Reshaping a nanobody against a DUF6881 domain, one question at a time

How does the starting design sit on its target? The target is a DUF6881 domain-containing protein from Cohnella, and the binder is a nanobody, a single antibody domain that reaches out with three loops, CDR1, CDR2 and CDR3. Every structure here is a computed model, and every effect on binding is a computed estimate of the interface, not a laboratory measurement. Numbering simply runs along each chain as shown, not by an antibody scheme.

Target sequence: MFIKVIWFHQFVEEPVLLYSELDCERYEIRKIEFFRNNKVGFASEEIECADTALGSQPVPKLTEINKNNEFYGIEISKDEFEVIWKDTLDKLK

Starting binder sequence: QVQLVESGGGSVQAGGSLRLSCAASGVLSDIYYMGWFRQAPGKQREFVAAISLETGSTYYADSVKGRFTITRDNAKNTMYLQMDSLKPEDTAVYYCNAKNSPFASPKSGYWGQGTQVTVSS

This is the structural model for those sequences.
Amino acid sequence: MFIKVIWFHQFVEEPVLLYSELDCERYEIRKIEFFRNNKVGFASEEIECADTALGSQPVPKLTEINKNNEFYGIEISKDEFEVIWKDTLDKLK
Amino acid sequence: QVQLVESGGGSVQAGGSLRLSCAASGVLSDIYYMGWFRQAPGKQREFVAAISLETGSTYYADSVKGRFTITRDNAKNTMYLQMDSLKPEDTAVYYCNAKNSPFASPKSGYWGQGTQVTVSS
């Protein structure tokens, strides 16, 4: 399952846009975090960058996340996620 | 700012029980989750349990499911971890944690000072 979440906040150190791949128990397998100032972090089981790391707890359902108007989350396709993932990895080269 | 103060740690025989408390103060309106992590000597800090302040939904690491119960007293801004059927493997420093997002990194958020739990066989 692949999700995109926009997070509306004023924190300096937290992401504003997140892309996540979740397993069947909703644990993170891969994620990409976009921060203010064009900082990007990403993580998988094999790789971590820019202080981004996989969470050790399940991600709530989108219906729960969207109850708080700070967040706007949608399900996305694997193809959409893979494009962003590959673009992120290529920028580190 | 958010401040977290743990209490209730101590020593217990295997099979016994302990109840940890975490009192929260400060600006709590930005907090999405409160929870517990633990760190045994020579190991990385690991997730134990969390509770959503928005919905009351609870989450547990597989190693503690069925033995630990997380609850919250909204009136006191206090979170509890009831630990039953304790095993020597549960020996660790337990940290209270508060996060402003369900997506927060294991390294981020507000942390307490930790409370030692020791389970002897």

CDR3 does most of the work in the starting model. The binder's F103 is its centerpiece, packing against V5, L18, V59, I65 and F71 of the target, while its backbone hydrogen-bonds to the target's K31. Beside it, the binder's N100 and S101 lie on the target's W7, with N100 also touching F11, and P102 rests on P60 and F71. P106 meets A53, in the long target loop that runs from A50 to P60. CDR1 adds D30 on F11, Y32 on F71 and Y33 on Q57. CDR2 supplies polar contacts: E54 hydrogen-bonds to N68 and T55 to E64. Y59 of CDR2 and the framework's F47 complete the contact, on P58 and on S56 and Q57. This design is the first running best.

P102M: keep or toss, binding-wise? Toss; binding is predicted to worsen. In the running best, the binder's P102 sits in CDR3 against the target's P60 and F71. The model cannot place M102 with confidence, so no new contact can be named. A likely reason is that a flexible chain replaces a rigid ring. P102 stays.

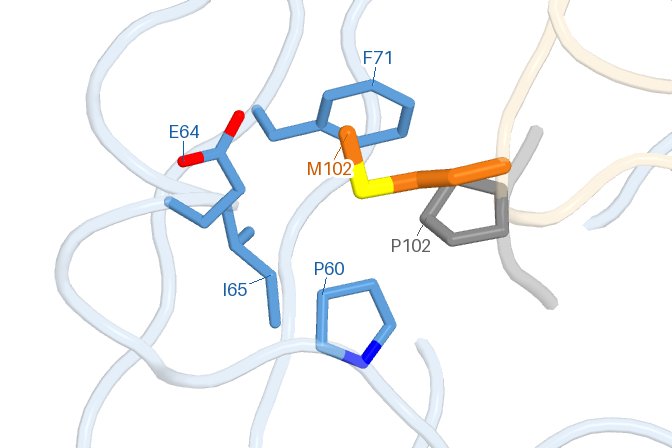
Close-up of P102M, with the old side chain in gray, the new one in orange and the target's P60, E64, I65 and F71 in blue. In every panel, a dashed line is a polar contact in that particular model; the discussion ignores those that don't recur across predictions.

What happens to binding of the target when the binder carries S101T? Binding probably deteriorates. The binder's S101 is a small CDR3 residue lying on the target's W7. Threonine keeps the hydroxyl and adds only a methyl group, yet the model finds no dependable position for it. The extra bulk may be unwelcome, though the contacts do not show why. S101 stays.

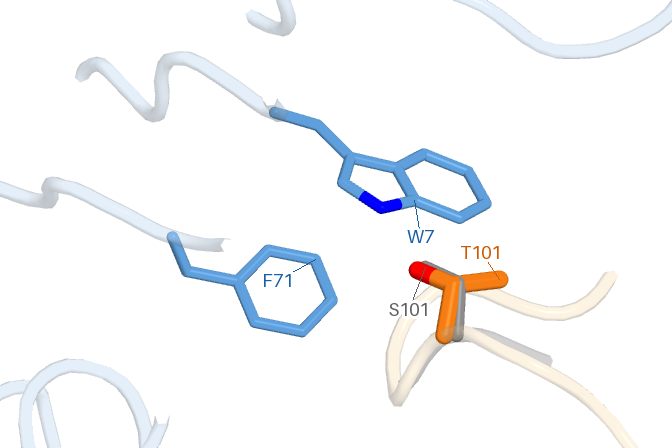
Close-up of S101T, with the target's W7 and F71.

What is the expected binding outcome of T55Y? Probably diminished binding. T55 of the binder's CDR2 hydrogen-bonds to E64, on a helix of the target, and packs against it. The placement of Y55 is uncertain, so that bond can no longer be counted on. Tyrosine also carries a hydroxyl, so its much larger size is the likelier problem. T55 stays.

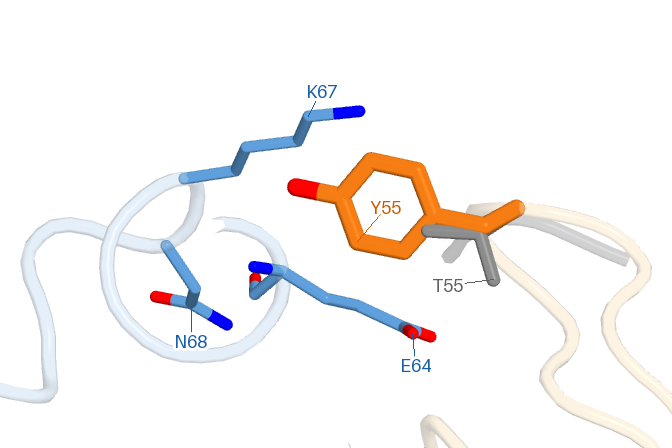
Close-up of T55Y, the variant laid onto the earlier design's pose, with the target's E64, K67 and N68.

Is the E54Q/P102L variant predicted to strengthen or weaken binding to the target? It is predicted to weaken it. In the running best, the binder's E54 in CDR2 hydrogen-bonds to the target's N68, and P102 packs on P60 and F71. Neither new side chain settles into a trustworthy position. Q54 gives up a negative charge and L102 gives up the proline ring, but the pair cannot show which loss matters more. Both original residues stay.

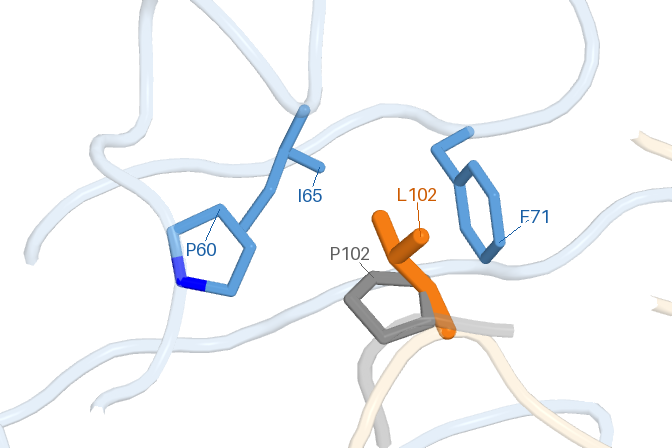
Close-up of the P102L replacement, with the target's P60, I65 and F71.

Is the S101D/S108R variant worth pursuing for binding? Not for binding; the prediction is about unchanged. S101 lies on the target's W7, while S108, near the end of CDR3, makes only glancing contact with E14. The new R108 forms salt bridges with the target's E14 and E33 but comes near the positively charged K31. D101 touches W7 and F71 but brings its negative charge close to E14. F103 also loses its packing on I65 and F71. These gains and losses may roughly cancel, and the running best is left as it was.

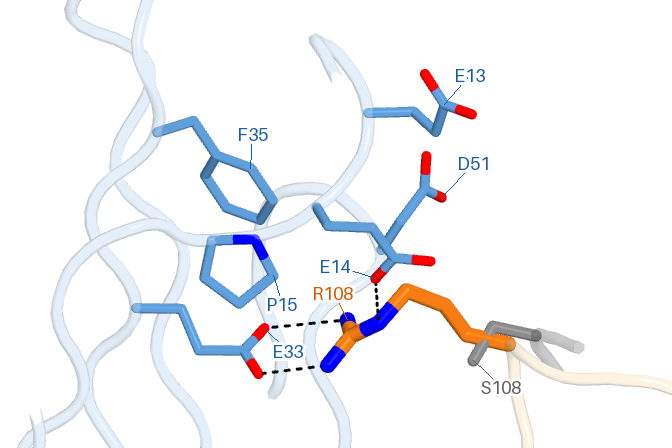
Close-up of the S108R replacement, with the target's E13, E14, P15, E33, F35 and D51.

Could you tell me how binding shifts, if at all, with the P102F variant of this binder? It is predicted to shift downward. P102 is the CDR3 residue on the target's P60 and F71, and phenylalanine offers a broad aromatic ring in its place. Greasy surface alone does not seem to be enough, since the model gives F102 no reliable position. The rigid proline may hold the loop in a shape that phenylalanine does not. P102 stays.

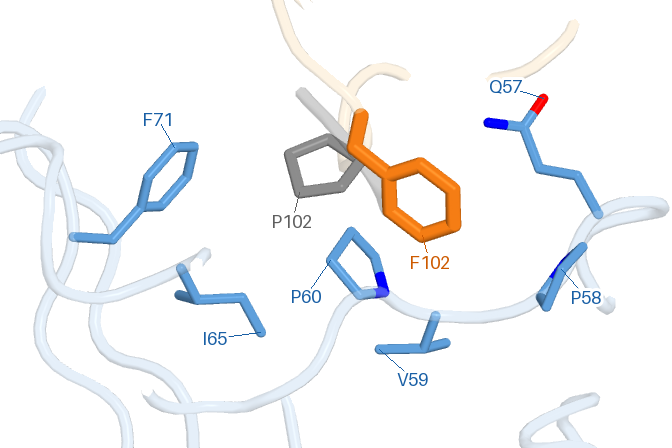
Close-up of P102F, with the target's Q57, P58, V59, P60, I65 and F71.

P102G: keep or toss? Toss; the model expects weaker binding. Glycine removes the side chain that rests on the target's P60 and F71, and it is the most flexible residue of all. Its modelled position is not dependable either. Losing both the packing surface and the stiffness of proline probably hurts. P102 stays.

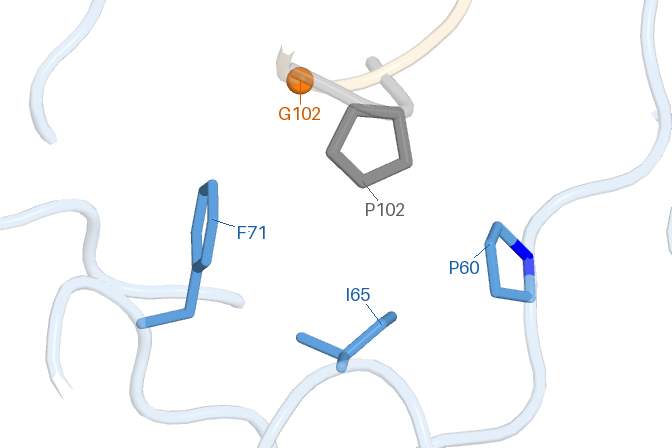
Close-up of P102G, with the target's P60, I65 and F71.

What happens to binding when the binder carries N100L? Binding probably improves, and by a large margin. The binder's N100 in CDR3 packs on the target's W7 and F11, a polar side chain against two aromatic ones. L100 keeps both contacts and adds one with E14. Leucine probably suits this greasy patch better than asparagine does. Nearby, the binder's S105 gains hydrogen bonds to E33 and to the backbone of A53. N100L is carried forward in the new running best.

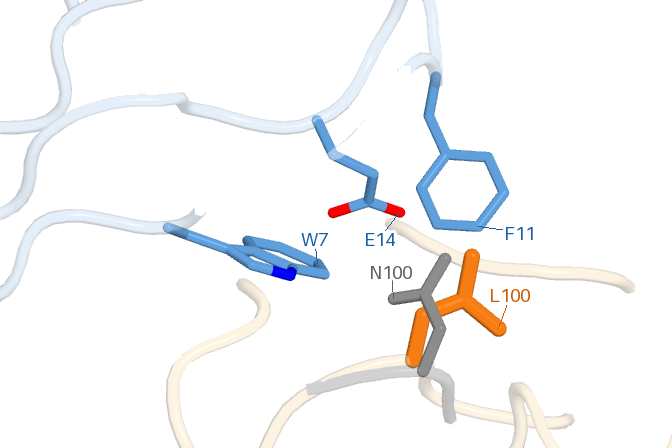
Close-up of N100L, with the target's W7, F11 and E14.

What is the expected binding outcome of D30H? Probably improved binding. D30 in the binder's CDR1 packs on the target's F11, with the acidic E70 in the same neighborhood. H30 keeps the contact with F11 and adds a hydrogen bond to E70. Removing a negative charge near an acidic residue, and gaining a bond to it, plausibly accounts for the gain. D30H joins N100L in the running best.

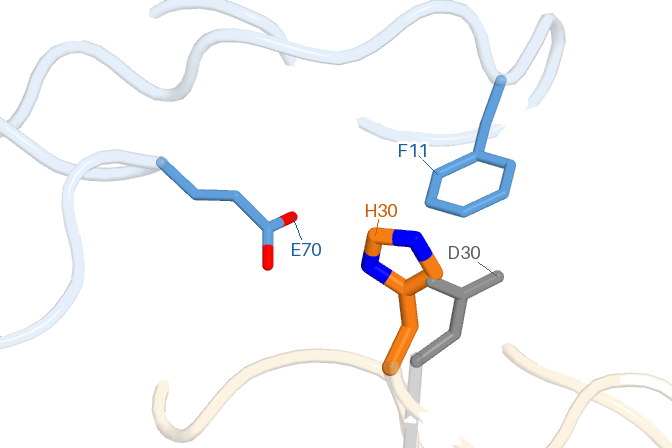
Close-up of D30H, with the target's F11 and E70.

Is the Y33N variant predicted to strengthen or weaken binding to the target? It is predicted to weaken it. Y33, in CDR1, lays its aromatic ring on the target's Q57. N33 replaces that packing with a hydrogen bond to the same residue, which is probably a poor trade for the lost surface. Elsewhere, the binder's E54 ends up near the target's E64, two like charges, and S105 loses its hydrogen bond to K31. Y33 stays.

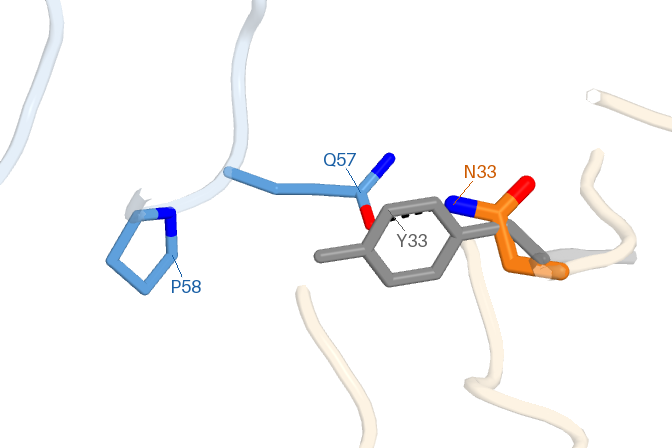
Close-up of Y33N, with the target's Q57 and P58.

Is the L100F/S101Y variant worth pursuing for binding? No; it is predicted to bind far worse. In the running best, L100 packs on the target's W7, F11 and E14, and its neighbor S101 touches W7 and F71. Two bulky rings now stand side by side in CDR3, and neither can be placed with confidence. Crowding is a reasonable guess, but the pair does not tell us which replacement is to blame. L100 and S101 stay.

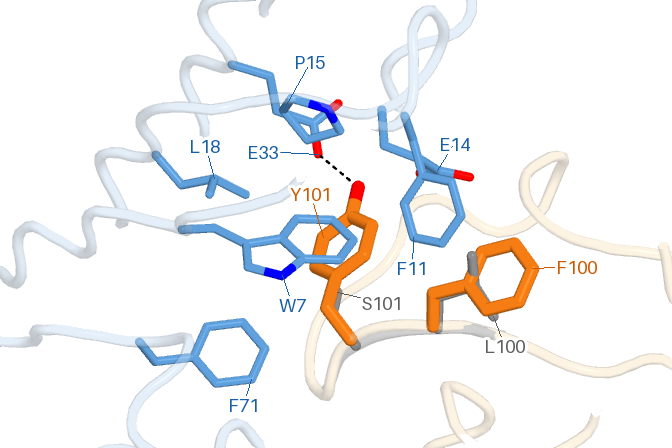
Close-up of L100F/S101Y, with the target's W7, F11, E14, P15, L18, E33 and F71.

And how does binding shift, if at all, with S101Y alone? It is predicted to shift sharply downward. Y101 does find a position, and on paper it gains: besides W7 and F71 it reaches P15 and L18, and it hydrogen-bonds to E33. But the binder's F103 loses its packing on F71, and S105 loses its hydrogen bond to K31. The large ring probably disturbs its neighbors. So S101Y is damaging by itself, while the effect of L100F alone remains unknown. S101 stays.

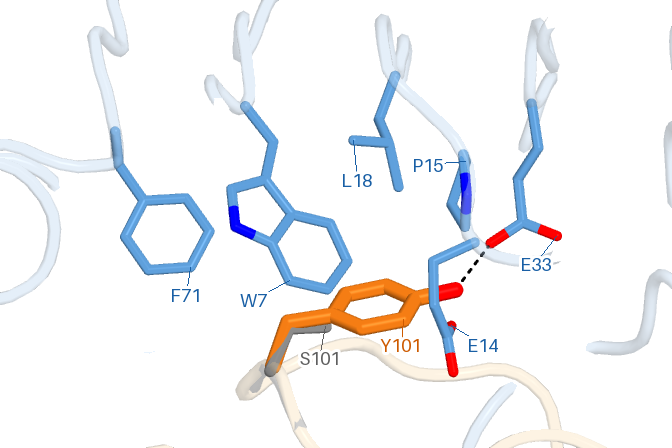
Close-up of S101Y, with the target's W7, E14, P15, L18, E33 and F71.

F103V/S105N: keep or toss, binding-wise? Keep; binding is predicted to improve. V103 is smaller than the central F103 and keeps only L18 and V59 from its set of target contacts. N105 keeps a hydrogen bond to E33 and makes another to the backbone of D51, but gives up those to K31 and to the backbone of A53. Elsewhere, the binder's Y32 packs on F71, P102 reaches I65, and K107 forms a salt bridge with E48. Those new contacts may outweigh the lost packing, but the two replacements cannot be credited separately. Both are carried forward.

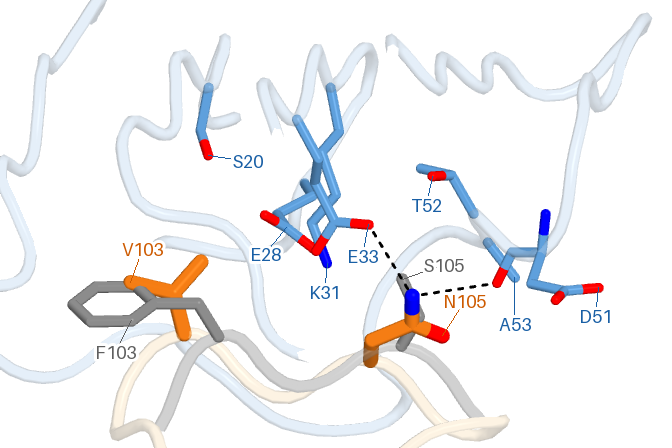
Close-up of F103V/S105N, with the target's S20, E28, K31, E33, D51, T52 and A53.

What happens to binding of the target when the binder carries N105H? Binding probably deteriorates, and badly. H105 keeps the hydrogen bonds to E33 and to the backbone of D51, and it even packs on E33, T52 and A53. The one listed loss is Y33's packing on Q57. That seems too little to explain so large a drop, so the cause stays open. N105 stays.

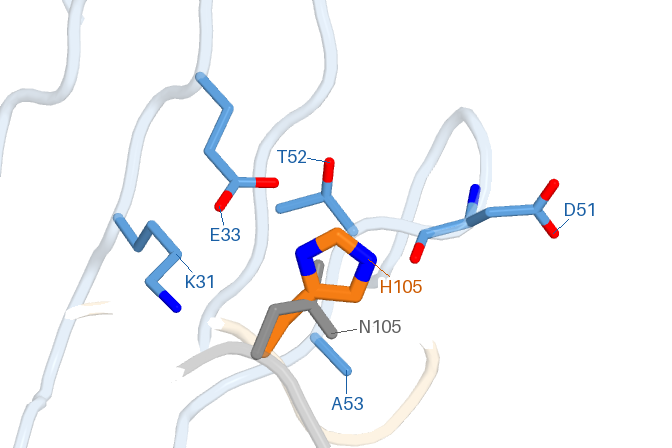
Close-up of N105H, with the target's K31, E33, D51, T52 and A53.

What is the expected binding outcome of T55N/K99L? Probably improved binding. By now the binder's T55 only grazes the target's E64, and K99, in CDR3, has no steady contact with the target. N55 hydrogen-bonds to E64 and packs on it, while L99 still has no steady contact. The new polar contact at E64 probably helps, but K99L could contribute indirectly, so the credit remains shared. N105 also gains a hydrogen bond to the backbone of A53, and E54 regains its bond to N68. Both replacements are carried forward.

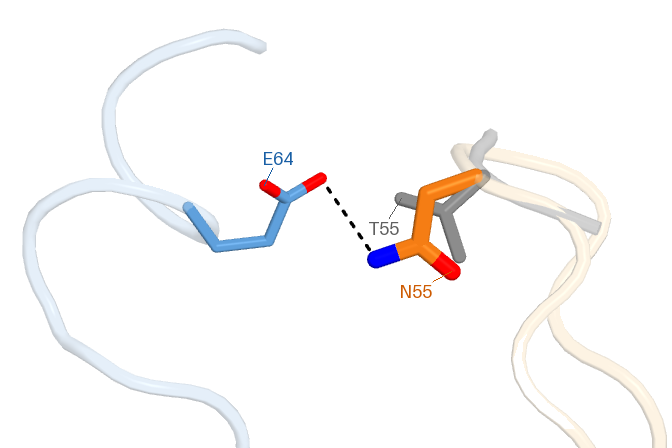
Close-up of the T55N replacement, with the target's E64.

Is the H30D/N105S variant predicted to strengthen or weaken binding to the target? It is predicted to weaken it greatly. D30 still packs on F11 but loses the hydrogen bond to E70, another acidic residue. S105 keeps its bonds to the backbone of D51 and A53 but loses the one to E33. The binder's A104 also gives up its contacts with K31, G55 and Q57, though V103 picks up a backbone bond to K31. Losing two polar links to acidic target residues probably matters, though the split between them is unknown. H30 and N105 stay.

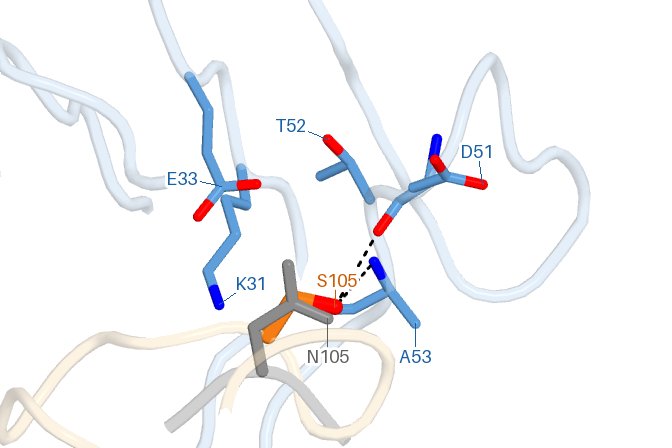
Close-up of the N105S replacement, with the target's K31, E33, D51, T52 and A53.

Which design comes out on top? It is the one carrying D30H, T55N, K99L, N100L, F103V and S105N, predicted to bind far better than the starting design.

Final binder sequence: QVQLVESGGGSVQAGGSLRLSCAASGVLSHIYYMGWFRQAPGKQREFVAAISLENGSTYYADSVKGRFTITRDNAKNTMYLQMDSLKPEDTAVYYCNALLSPVANPKSGYWGQGTQVTVSS

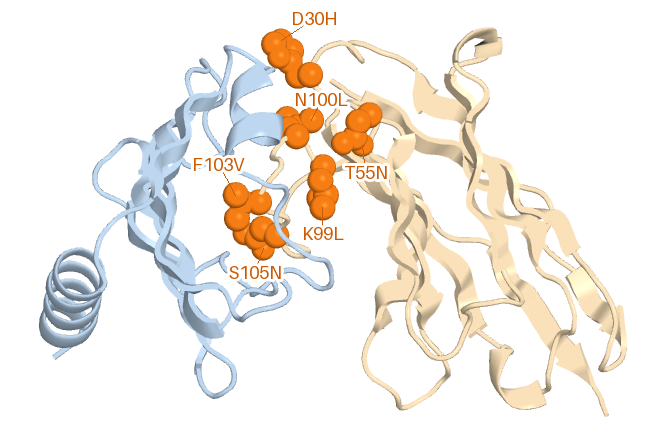
The whole final complex, with the target in pale blue, the binder in pale orange and the side chains that differ from the start as orange spheres.

So what does this target want from a binder? The predictions favor a greasy side chain at position 100, where leucine meets W7, F11 and E14 of the target. They favor a small residue at 101: threonine and tyrosine both look worse, and aspartate, tried only alongside S108R, brings no gain. They favor proline at 102, against P60, I65 and F71, since larger, smaller and more flexible replacements all fall short, one of them tested only together with E54Q.

Around this core, the target's acidic residues reward polar partners. Histidine at 30 suits F11 and E70 better than aspartate does. Asparagine at 55 probably suits E64, though it arrived with K99L, and tyrosine there looks poor. Asparagine at 105, which links E33 to the backbone of D51 and A53, appears in the best design, and histidine in its place looks much worse. Its advantage over serine is less certain, because serine was never compared with it alone. The same caution applies to valine at 103, which arrived together with that asparagine. Tyrosine at 33 is worth keeping for its broad surface.

What should a designer avoid? The predictions warn against bulk at 101, against giving up the proline at 102, and against placing negative charge beside the target's E14, E64 or E70. They also warn against judging a variant by its contacts alone, since some replacements here gain contacts and are still predicted to bind worse.